# Antibody variants against UPF0235 protein EAL2_c07290

The target is UPF0235 protein EAL2_c07290 from Eubacteriales: MDFMEKYIAELESSGRVSLKIKVTPKMSKTEFKKELSDGTLKLNIKSAPEKGKGNKEIMGYLAALFSVSESCITILTGETSPQKTVIIRKN

The starting antibody Fv, numbered sequentially along each chain: VH: QVQLVQSGAEVKKPGASVKVSCKGSGYIFTFYYIHWVRQAPGQRLEWIGEIDPANGKTKYNQKFKGRVTLTVDISASTAYMELSSLRSEDTAVYYCARSRRTPMFFIWGQGTLVTVSS VL: DVVMTQSPLSLPVTPGEPASISCRSSQSLLSSDGNQFFNWYLQKPGQSPQLLIYGAPWEFSGVPDRFSGSGSGTDFTLKISRVEAEDVGVYYCMQTLHSPLTFGQGTKVEIK

Folding the sequences together gives this model.
């Protein structure tokens, strides 16, 4: 969780944050595991690799973690890819 | 690294006041709300109120209306809870905790025991 | 005030067996945007509370996989798939949508 603090702080200070995410499906729980040296955040999700299912789970998880509504979250690239860029804005 | 450190235990008589401090470190103090929660012996957790250090705005549990005051000293990264007109039922451990807008308390102070006895 | 009601209030368990705790809210905790304003905490003997679950199903970082949360609206459940000795303590649910913030009565989990 320590590695996520800087992203949460950036959202508060600047009003937006960009996350690079590599998704691993079919895991036992939904959680960020680590940040790679290139800034990619490894995210485990429970959903199987089916269209739209994983994205709904990711949106709900990020909304809760960053204390924003889901409408504040945009999957900018990689909607159908395990590698995604996500933009979060303050309410 | 991120932590909240509270002031030490207090013993008070009924009718007195107590002021508990909560010092934050390892983070930007004004980015997080500070909440106060108490727990009387053998009882559930009870929310007292919250303060936004960025602007000093407070929200109080009406149960404590008129008896509790939450303040901050930004330069010291410290929040304070003052409870007046103490009664024996105010005997409890008092915790501070931080949150963002949605109260999700993953960082808590160690607690401050306040004992009110005659 | 929103009343949070836990069941059971006392839960003696045998290590290795599953455990389940329920919490009912007197008002819905589901917002119009799909967020649920509900958390689970564990208070181990002599310690401050620690966050286990937030937003109803989301497991906090570092919490063992044996913990899971579910539920929506007014009815919520915490499950421990195989109880371990370190899981003893008092479990509290909390709602965060309505002021004042309110906690359940607590469920004391202990080894029998």

All structures and outcomes here are computed predictions that have not been tested by experiment.

## Heavy CDR3 and the light-chain loops

Q: Heavy T102 in CDR3 only grazes target S67. What is the call on heavy T102N: keep, cut or indifferent?

A: Cut; predicted binding worsens. The variant has no reliable bound structure, so contacts cannot explain why asparagine does worse here.

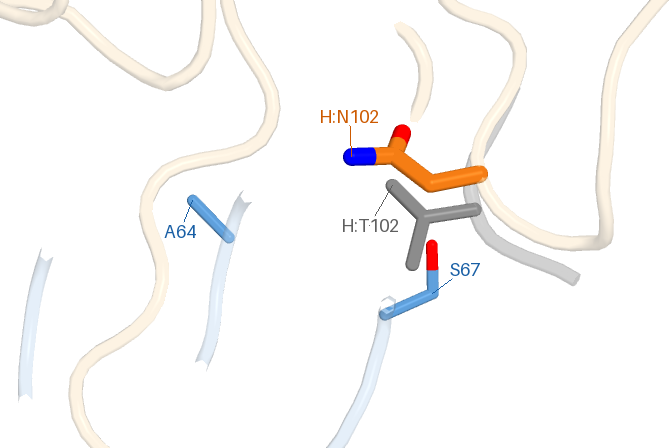
Heavy T102N near target A64 and S67, with the old side chain gray, the new one orange and target residues blue. Dashes in these pictures mark polar contacts in a single prediction; some don't hold up in repeat predictions, and the text doesn't count them.

Q: Heavy F31 lies against target A9, E12 and S13, light N35 hydrogen-bonds to the backbone of target V68, and light S61 touches target M1. Would heavy F31T with light N35I and S61Y change binding?

A: Yes, it is predicted to weaken, and the binder's placement becomes uncertain. Threonine offers less surface than a ring, isoleucine has no side-chain hydrogen bond to give, and tyrosine is much bulkier than serine. Any of these could contribute.

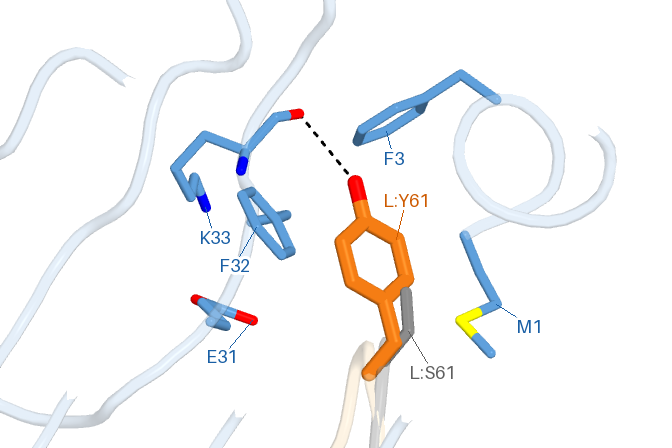
Light S61Y with target M1, F3, E31, F32 and K33.

Q: Light T96 in CDR3 makes no consistent target contact. Can I make light T96G without losing binding?

A: Yes, binding is expected to improve, and this variant becomes the working design. Glycine makes no lasting contact either. Elsewhere, light E59 gains a salt bridge to target K29, while light Y54 loses target L65 and light W58 loses target A64. The benefit is probably indirect, perhaps from neighbouring loops settling differently.

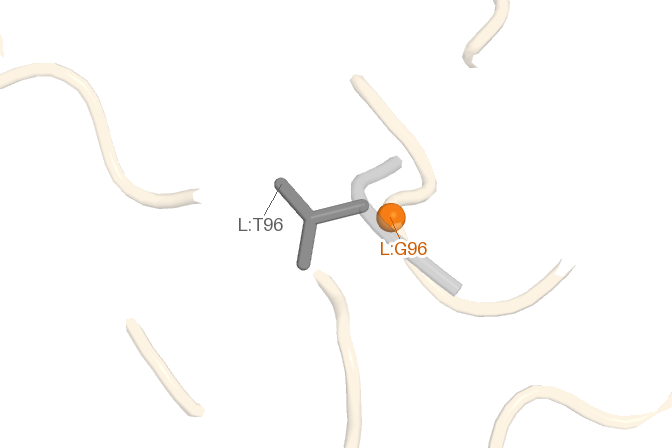
Light T96G, with no target residue near enough to draw.

Q: Light D33 rests against target S69, and light S61 against target M1. What would you expect light D33E and S61G to do to binding?

A: Probably weaken it greatly, and no dependable complex is predicted. Glutamate keeps the charge but reaches farther, while glycine removes a side chain and loosens the backbone. Either could disturb the fit.

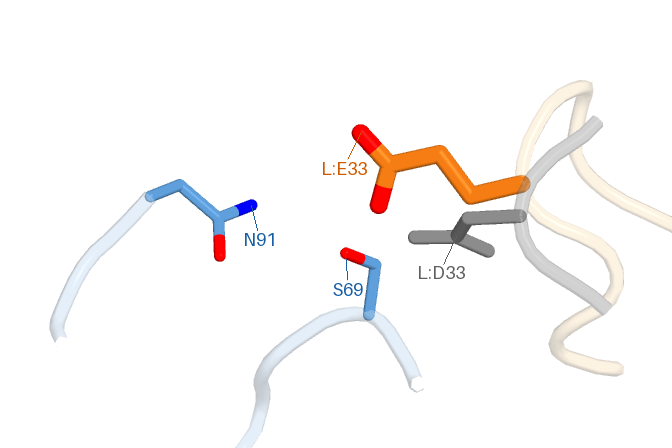
Light D33E beside target S69 and N91.

Q: Heavy R100 touches target I8, forms a salt bridge with target E12 and hydrogen-bonds to the backbone of target F66. Light N35 bonds to the backbone of target V68. Keep or cut heavy R100F with light N35F?

A: Cut; modelled binding falls sharply, with no trustworthy placement. Phenylalanine's side chain supplies neither charge nor hydrogen bonds, so both sites probably lose their polar interactions.

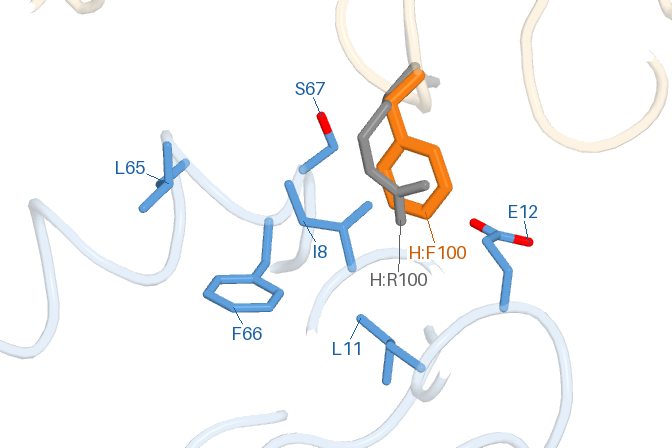
Heavy R100F, overlaid on the earlier design's pose, with target I8, L11, E12, L65, F66 and S67.

## Around heavy and light CDR1

Q: Heavy F31 covers target A9, E12 and S13, while heavy I28 and light F37 have no regular target partner. Would heavy I28T and F31Y with light F37Y bind any differently?

A: Yes, more strongly in the prediction, and all three substitutions enter the working design. Heavy Y31 covers the same helical patch, and the other two still lack steady contacts. Light N35 gains a hydrogen bond to the backbone of target A64, so nearby light Y37 may help position that loop.

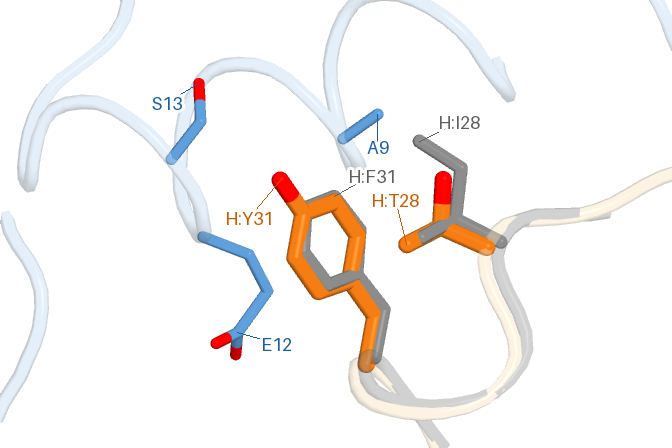
Heavy F31Y and I28T with target A9, E12 and S13.

Q: Heavy Y32 hydrogen-bonds to target E5. Light N35 touches target A63 and bonds to the backbone of target A64 and V68. Can I safely introduce heavy Y32R and light N35E?

A: No, predicted binding drops steeply, and the bound arrangement is unresolved. Arginine might seem suited to target E5, but glutamate cannot donate hydrogen bonds to backbone carbonyls as asparagine can. That is a plausible cause, though neither substitution is tested alone.

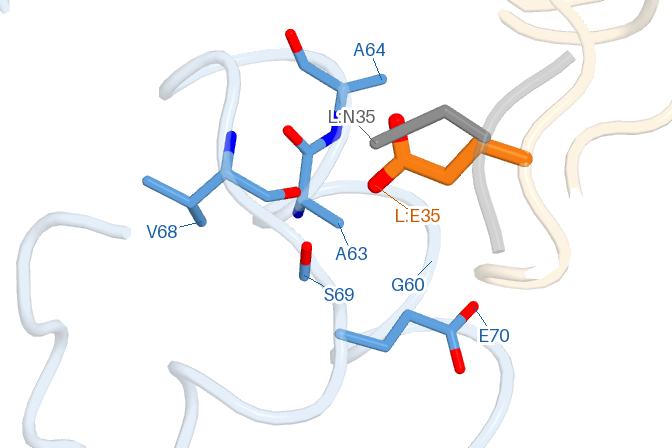
Light N35E, overlaid on the earlier design's pose, with target G60, A63, A64, V68, S69 and E70.

Q: Heavy T28 has no steady contact, and heavy Y31 lies on target A9, E12 and S13. What should the reversions heavy T28I and Y31F do to binding, if anything?

A: Probably nothing; the prediction is about level, and the working design stays. Phenylalanine covers the same residues, so the hydroxyl looks dispensable. This variant retains light F37Y, which points to that substitution as the source of the earlier gain.

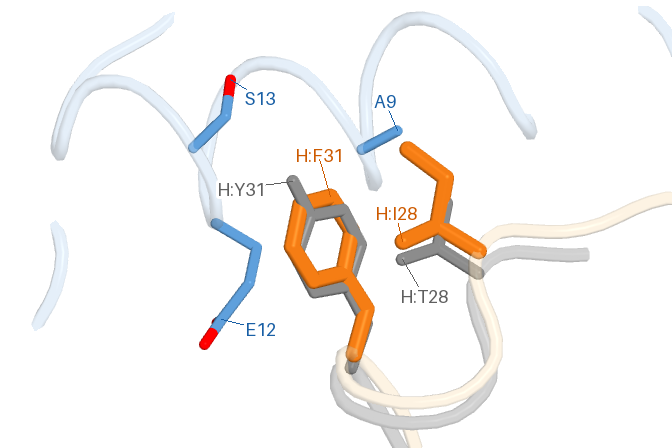
Heavy Y31F and T28I with target A9, E12 and S13.

Q: Heavy T102 now rests on target S67. What is the call on heavy T102N together with those same reversions, heavy T28I and Y31F?

A: Cut; computed binding is far worse. Heavy N102 hydrogen-bonds to target S67, but heavy F31 leaves its patch, heavy R100 loses its bond to target F66, and heavy R101 nears the like-charged target K90. Heavy F106 meets target E5. Since the reversions alone are neutral, heavy T102N appears responsible in this setting, perhaps by rearranging CDR3.

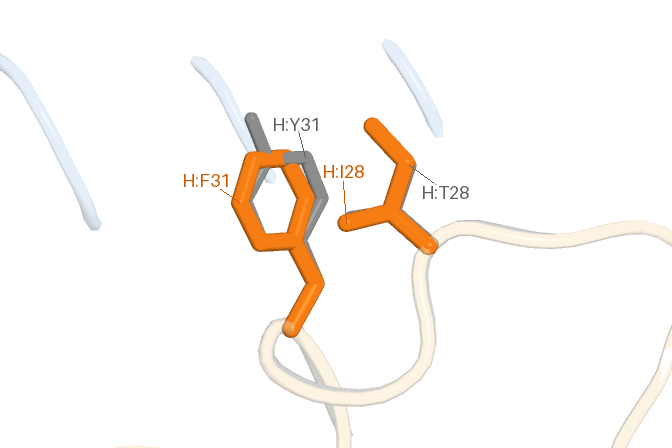
Heavy Y31F and T28I, with the old binder overlaid on the new pose and no target residue near enough to draw.

Q: Heavy Y32 bonds to target E5, and light N35 to the backbone of target A64 and V68. Would heavy Y32H with light N35Y alter binding?

A: Yes, it is predicted to be much weaker, with no convincing complex. Histidine may be too short to reach target E5, and tyrosine too large for a site so close to the target backbone.

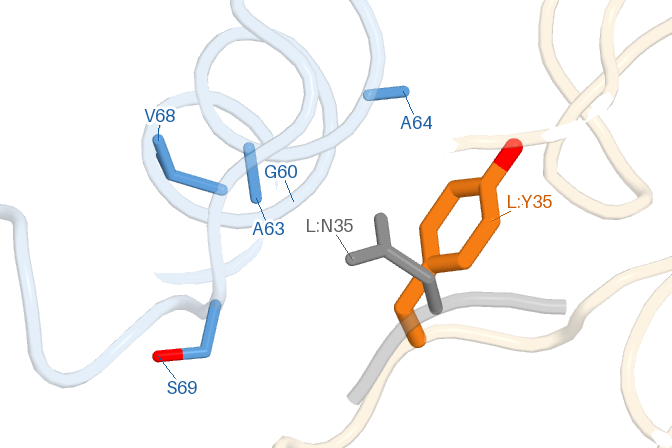
Light N35Y with target G60, A63, A64, V68 and S69.

Q: Heavy Y31 covers target A9, E12 and S13, heavy P103 has no lasting contact, and light E59 forms a salt bridge with target K29. Will binding hold with heavy Y31H, heavy P103R and light E59L?

A: No, a large drop is expected. Neither new heavy residue holds the target, and light L59 touches target K29 without pairing charges. The salt bridges from heavy R98 to target E5 and light D65 to target K29 also vanish. Lost packing and charge pairing probably both matter, and removing proline may loosen CDR3.

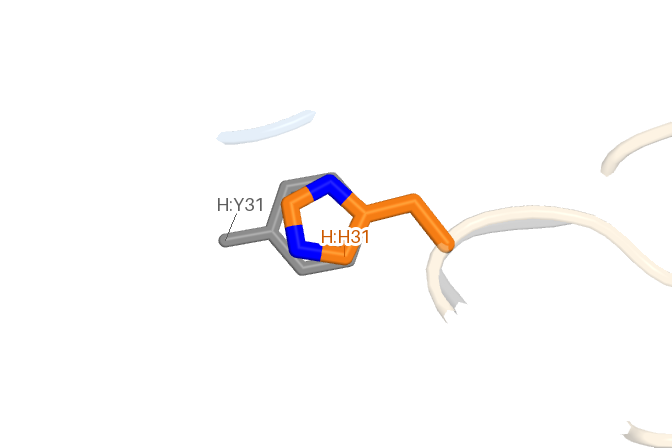
Heavy Y31H, with the old binder overlaid on the new pose and no target residue near enough to draw.

## Around heavy CDR3 and light CDR2

Q: Heavy T102 sits against target S67, while heavy F106 has no consistent contact. What would you expect from heavy T102N with F106D?

A: Stronger predicted binding, and both join the working design. Heavy N102 keeps touching target S67 and adds a hydrogen bond through its own backbone, while heavy D106 makes no steady contact. Because heavy T102N does badly in both variants retaining heavy F106, aspartate may help the loop accommodate it, or may be beneficial by itself. Heavy F106D is never tested alone.

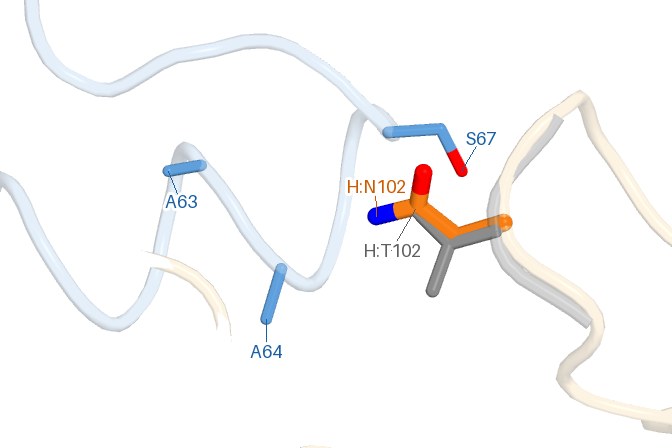
Heavy T102N with target A63, A64 and S67.

Q: Heavy Y31 contacts target A9, E12 and S13, and heavy R100 touches target I8 and pairs with target E12. Keep or cut heavy Y31L with R100N?

A: Cut; modelled binding worsens. Leucine retains target A9 and E12 but loses S13, and asparagine hydrogen-bonds to target S67 instead of arginine's partners. That bond seems not to repay the lost salt bridge and packing.

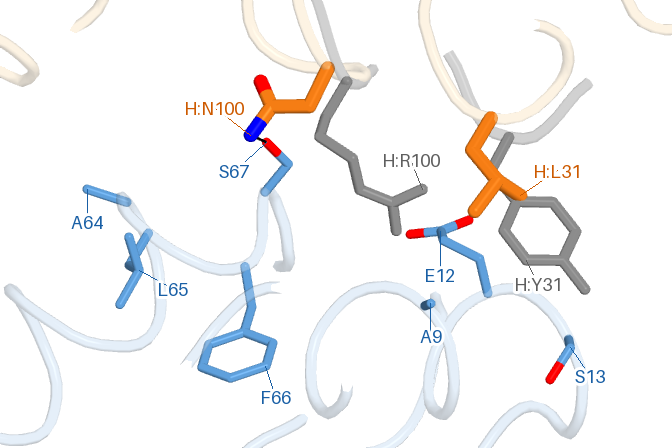
Heavy R100N and Y31L with target A9, E12, S13, A64, L65, F66 and S67.

Q: Heavy N102 holds target S67, light Q36 has no regular contact, and light W58 spreads over target T30, E57, G60 and Y61. Would heavy N102F with light Q36N and W58Y bind differently?

A: Yes, more weakly in the prediction. Heavy F102 keeps the backbone bond and adds target V68. Light Y58 trades target E57 for A64 and bonds to the backbone of target G60 and Y61. Light N36 makes no steady contact, but its neighbour N35 loses target A63 and its bond to target A64, which may outweigh the additions.

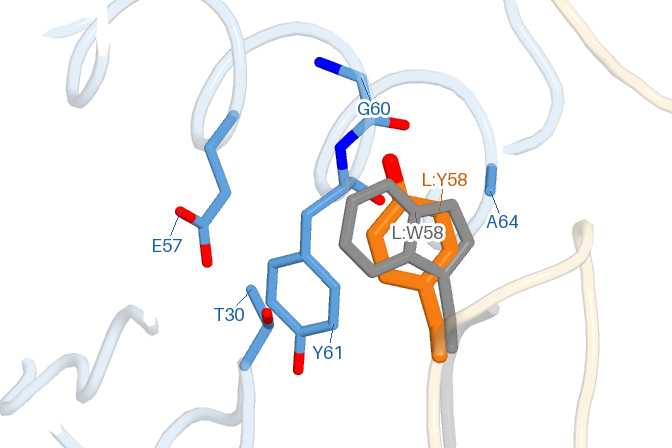
Light W58Y with target T30, E57, G60, Y61 and A64.

## The charged contacts

Q: Light D33 touches target S69 and shares a backbone-to-backbone hydrogen bond with target E70, while light P57 just brushes target K46. Can I make light D33E and P57R without losing binding?

A: No, binding is predicted to drop. Light E33 contacts target V68 and S69 and bonds to target N91 instead of E70, while light R57 still hardly reaches target K46. The binder shifts, and target E12 loses heavy Y31 and R100, pairing with heavy R101 instead. The shifted arrangement presumably fits less well.

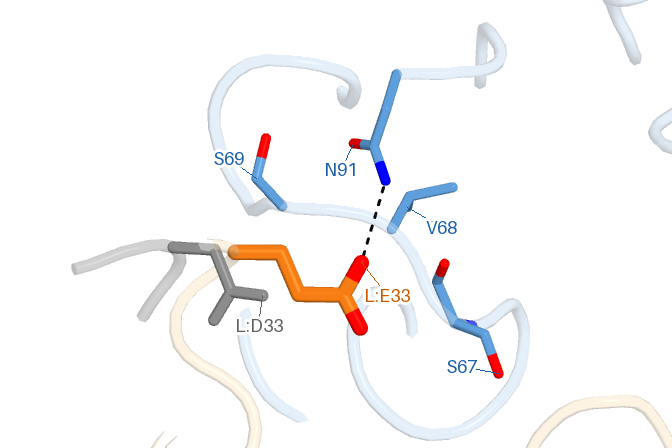
Light D33E with target S67, V68, S69 and N91.

Q: Salt bridges join heavy R98 to target E5 and light E59 to target K29. What should heavy R98N with light E59Q do to binding?

A: Weaken it greatly, according to the prediction. Light Q59 still touches target K29 and hydrogen-bonds to it, but heavy N98 loses contact. Heavy R100 also loses its bridge to target E12, and heavy N102 its bond to target S67. This suggests that heavy R98 helps seat CDR3, though the light substitution may contribute.

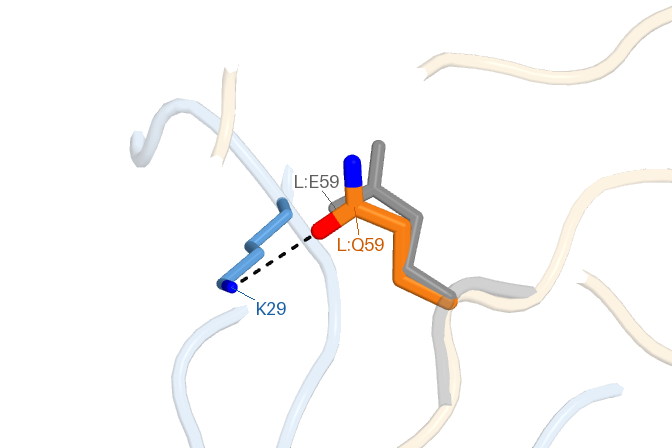
Light E59Q beside target K29.

Q: Heavy Y31 lies on target A9, E12 and S13, while heavy R100 engages target I8 and E12. What is the call on heavy Y31H with R100T?

A: Cut; computed binding is far weaker. The binder moves, bringing heavy H31 to target E5 and heavy T100 to target E10. Light D33 and N35 lose their bonds to target E70 and A64 respectively. The ring and the arginine probably help hold both chains in register.

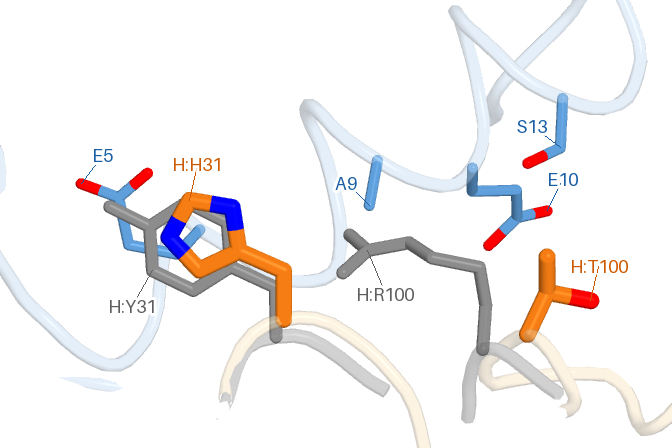
Heavy R100T and Y31H with target E5, A9, E10 and S13, the old binder overlaid on the new pose.

## The whole interface

The best design overall is: VH: QVQLVQSGAEVKKPGASVKVSCKGSGYTFTYYYIHWVRQAPGQRLEWIGEIDPANGKTKYNQKFKGRVTLTVDISASTAYMELSSLRSEDTAVYYCARSRRNPMFDIWGQGTLVTVSS VL: DVVMTQSPLSLPVTPGEPASISCRSSQSLLSSDGNQYFNWYLQKPGQSPQLLIYGAPWEFSGVPDRFSGSGSGTDFTLKISRVEAEDVGVYYCMQGLHSPLTFGQGTKVEIK

It carries heavy I28T, F31Y, T102N and F106D with light F37Y and T96G. Its predicted binding is far better than the starting design's, and its interface is modelled with confidence.

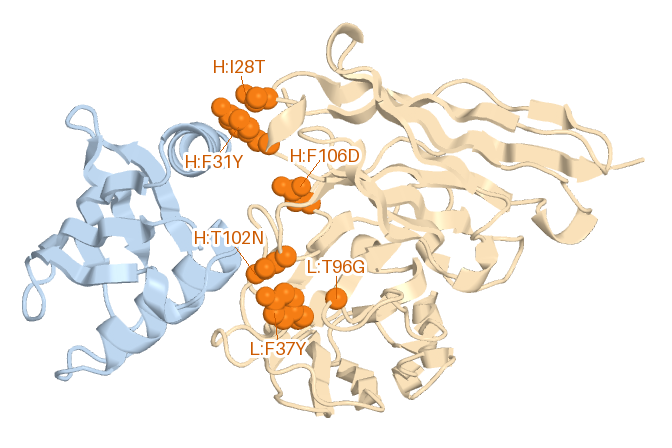
The final complex, with the target pale blue, the binder pale orange and side chains that differ from the start as orange spheres.

Along the target helix spanning E5 to S13, the predictions favor tyrosine or phenylalanine at heavy 31, a hydrogen-bonding tyrosine at heavy 32, and arginines at heavy 98 and 100 to pair with target E5 and E12. Along target A63 to E70, they favor the short polar residues light D33 and N35, with heavy N102 doing well only alongside heavy D106. Light W58 supplies broad aromatic packing, acidic light E59 meets target K29, and small light S61 sits against target M1. Light G96 and Y37 appear to help indirectly.

The predictions disfavor variants that remove either arginine, replace light N35, lengthen light D33, or put histidine, leucine or threonine at heavy 31. These substitutions always come with others, so their individual costs are uncertain. New contacts are generally a poor trade when they displace the existing salt bridges and backbone hydrogen bonds.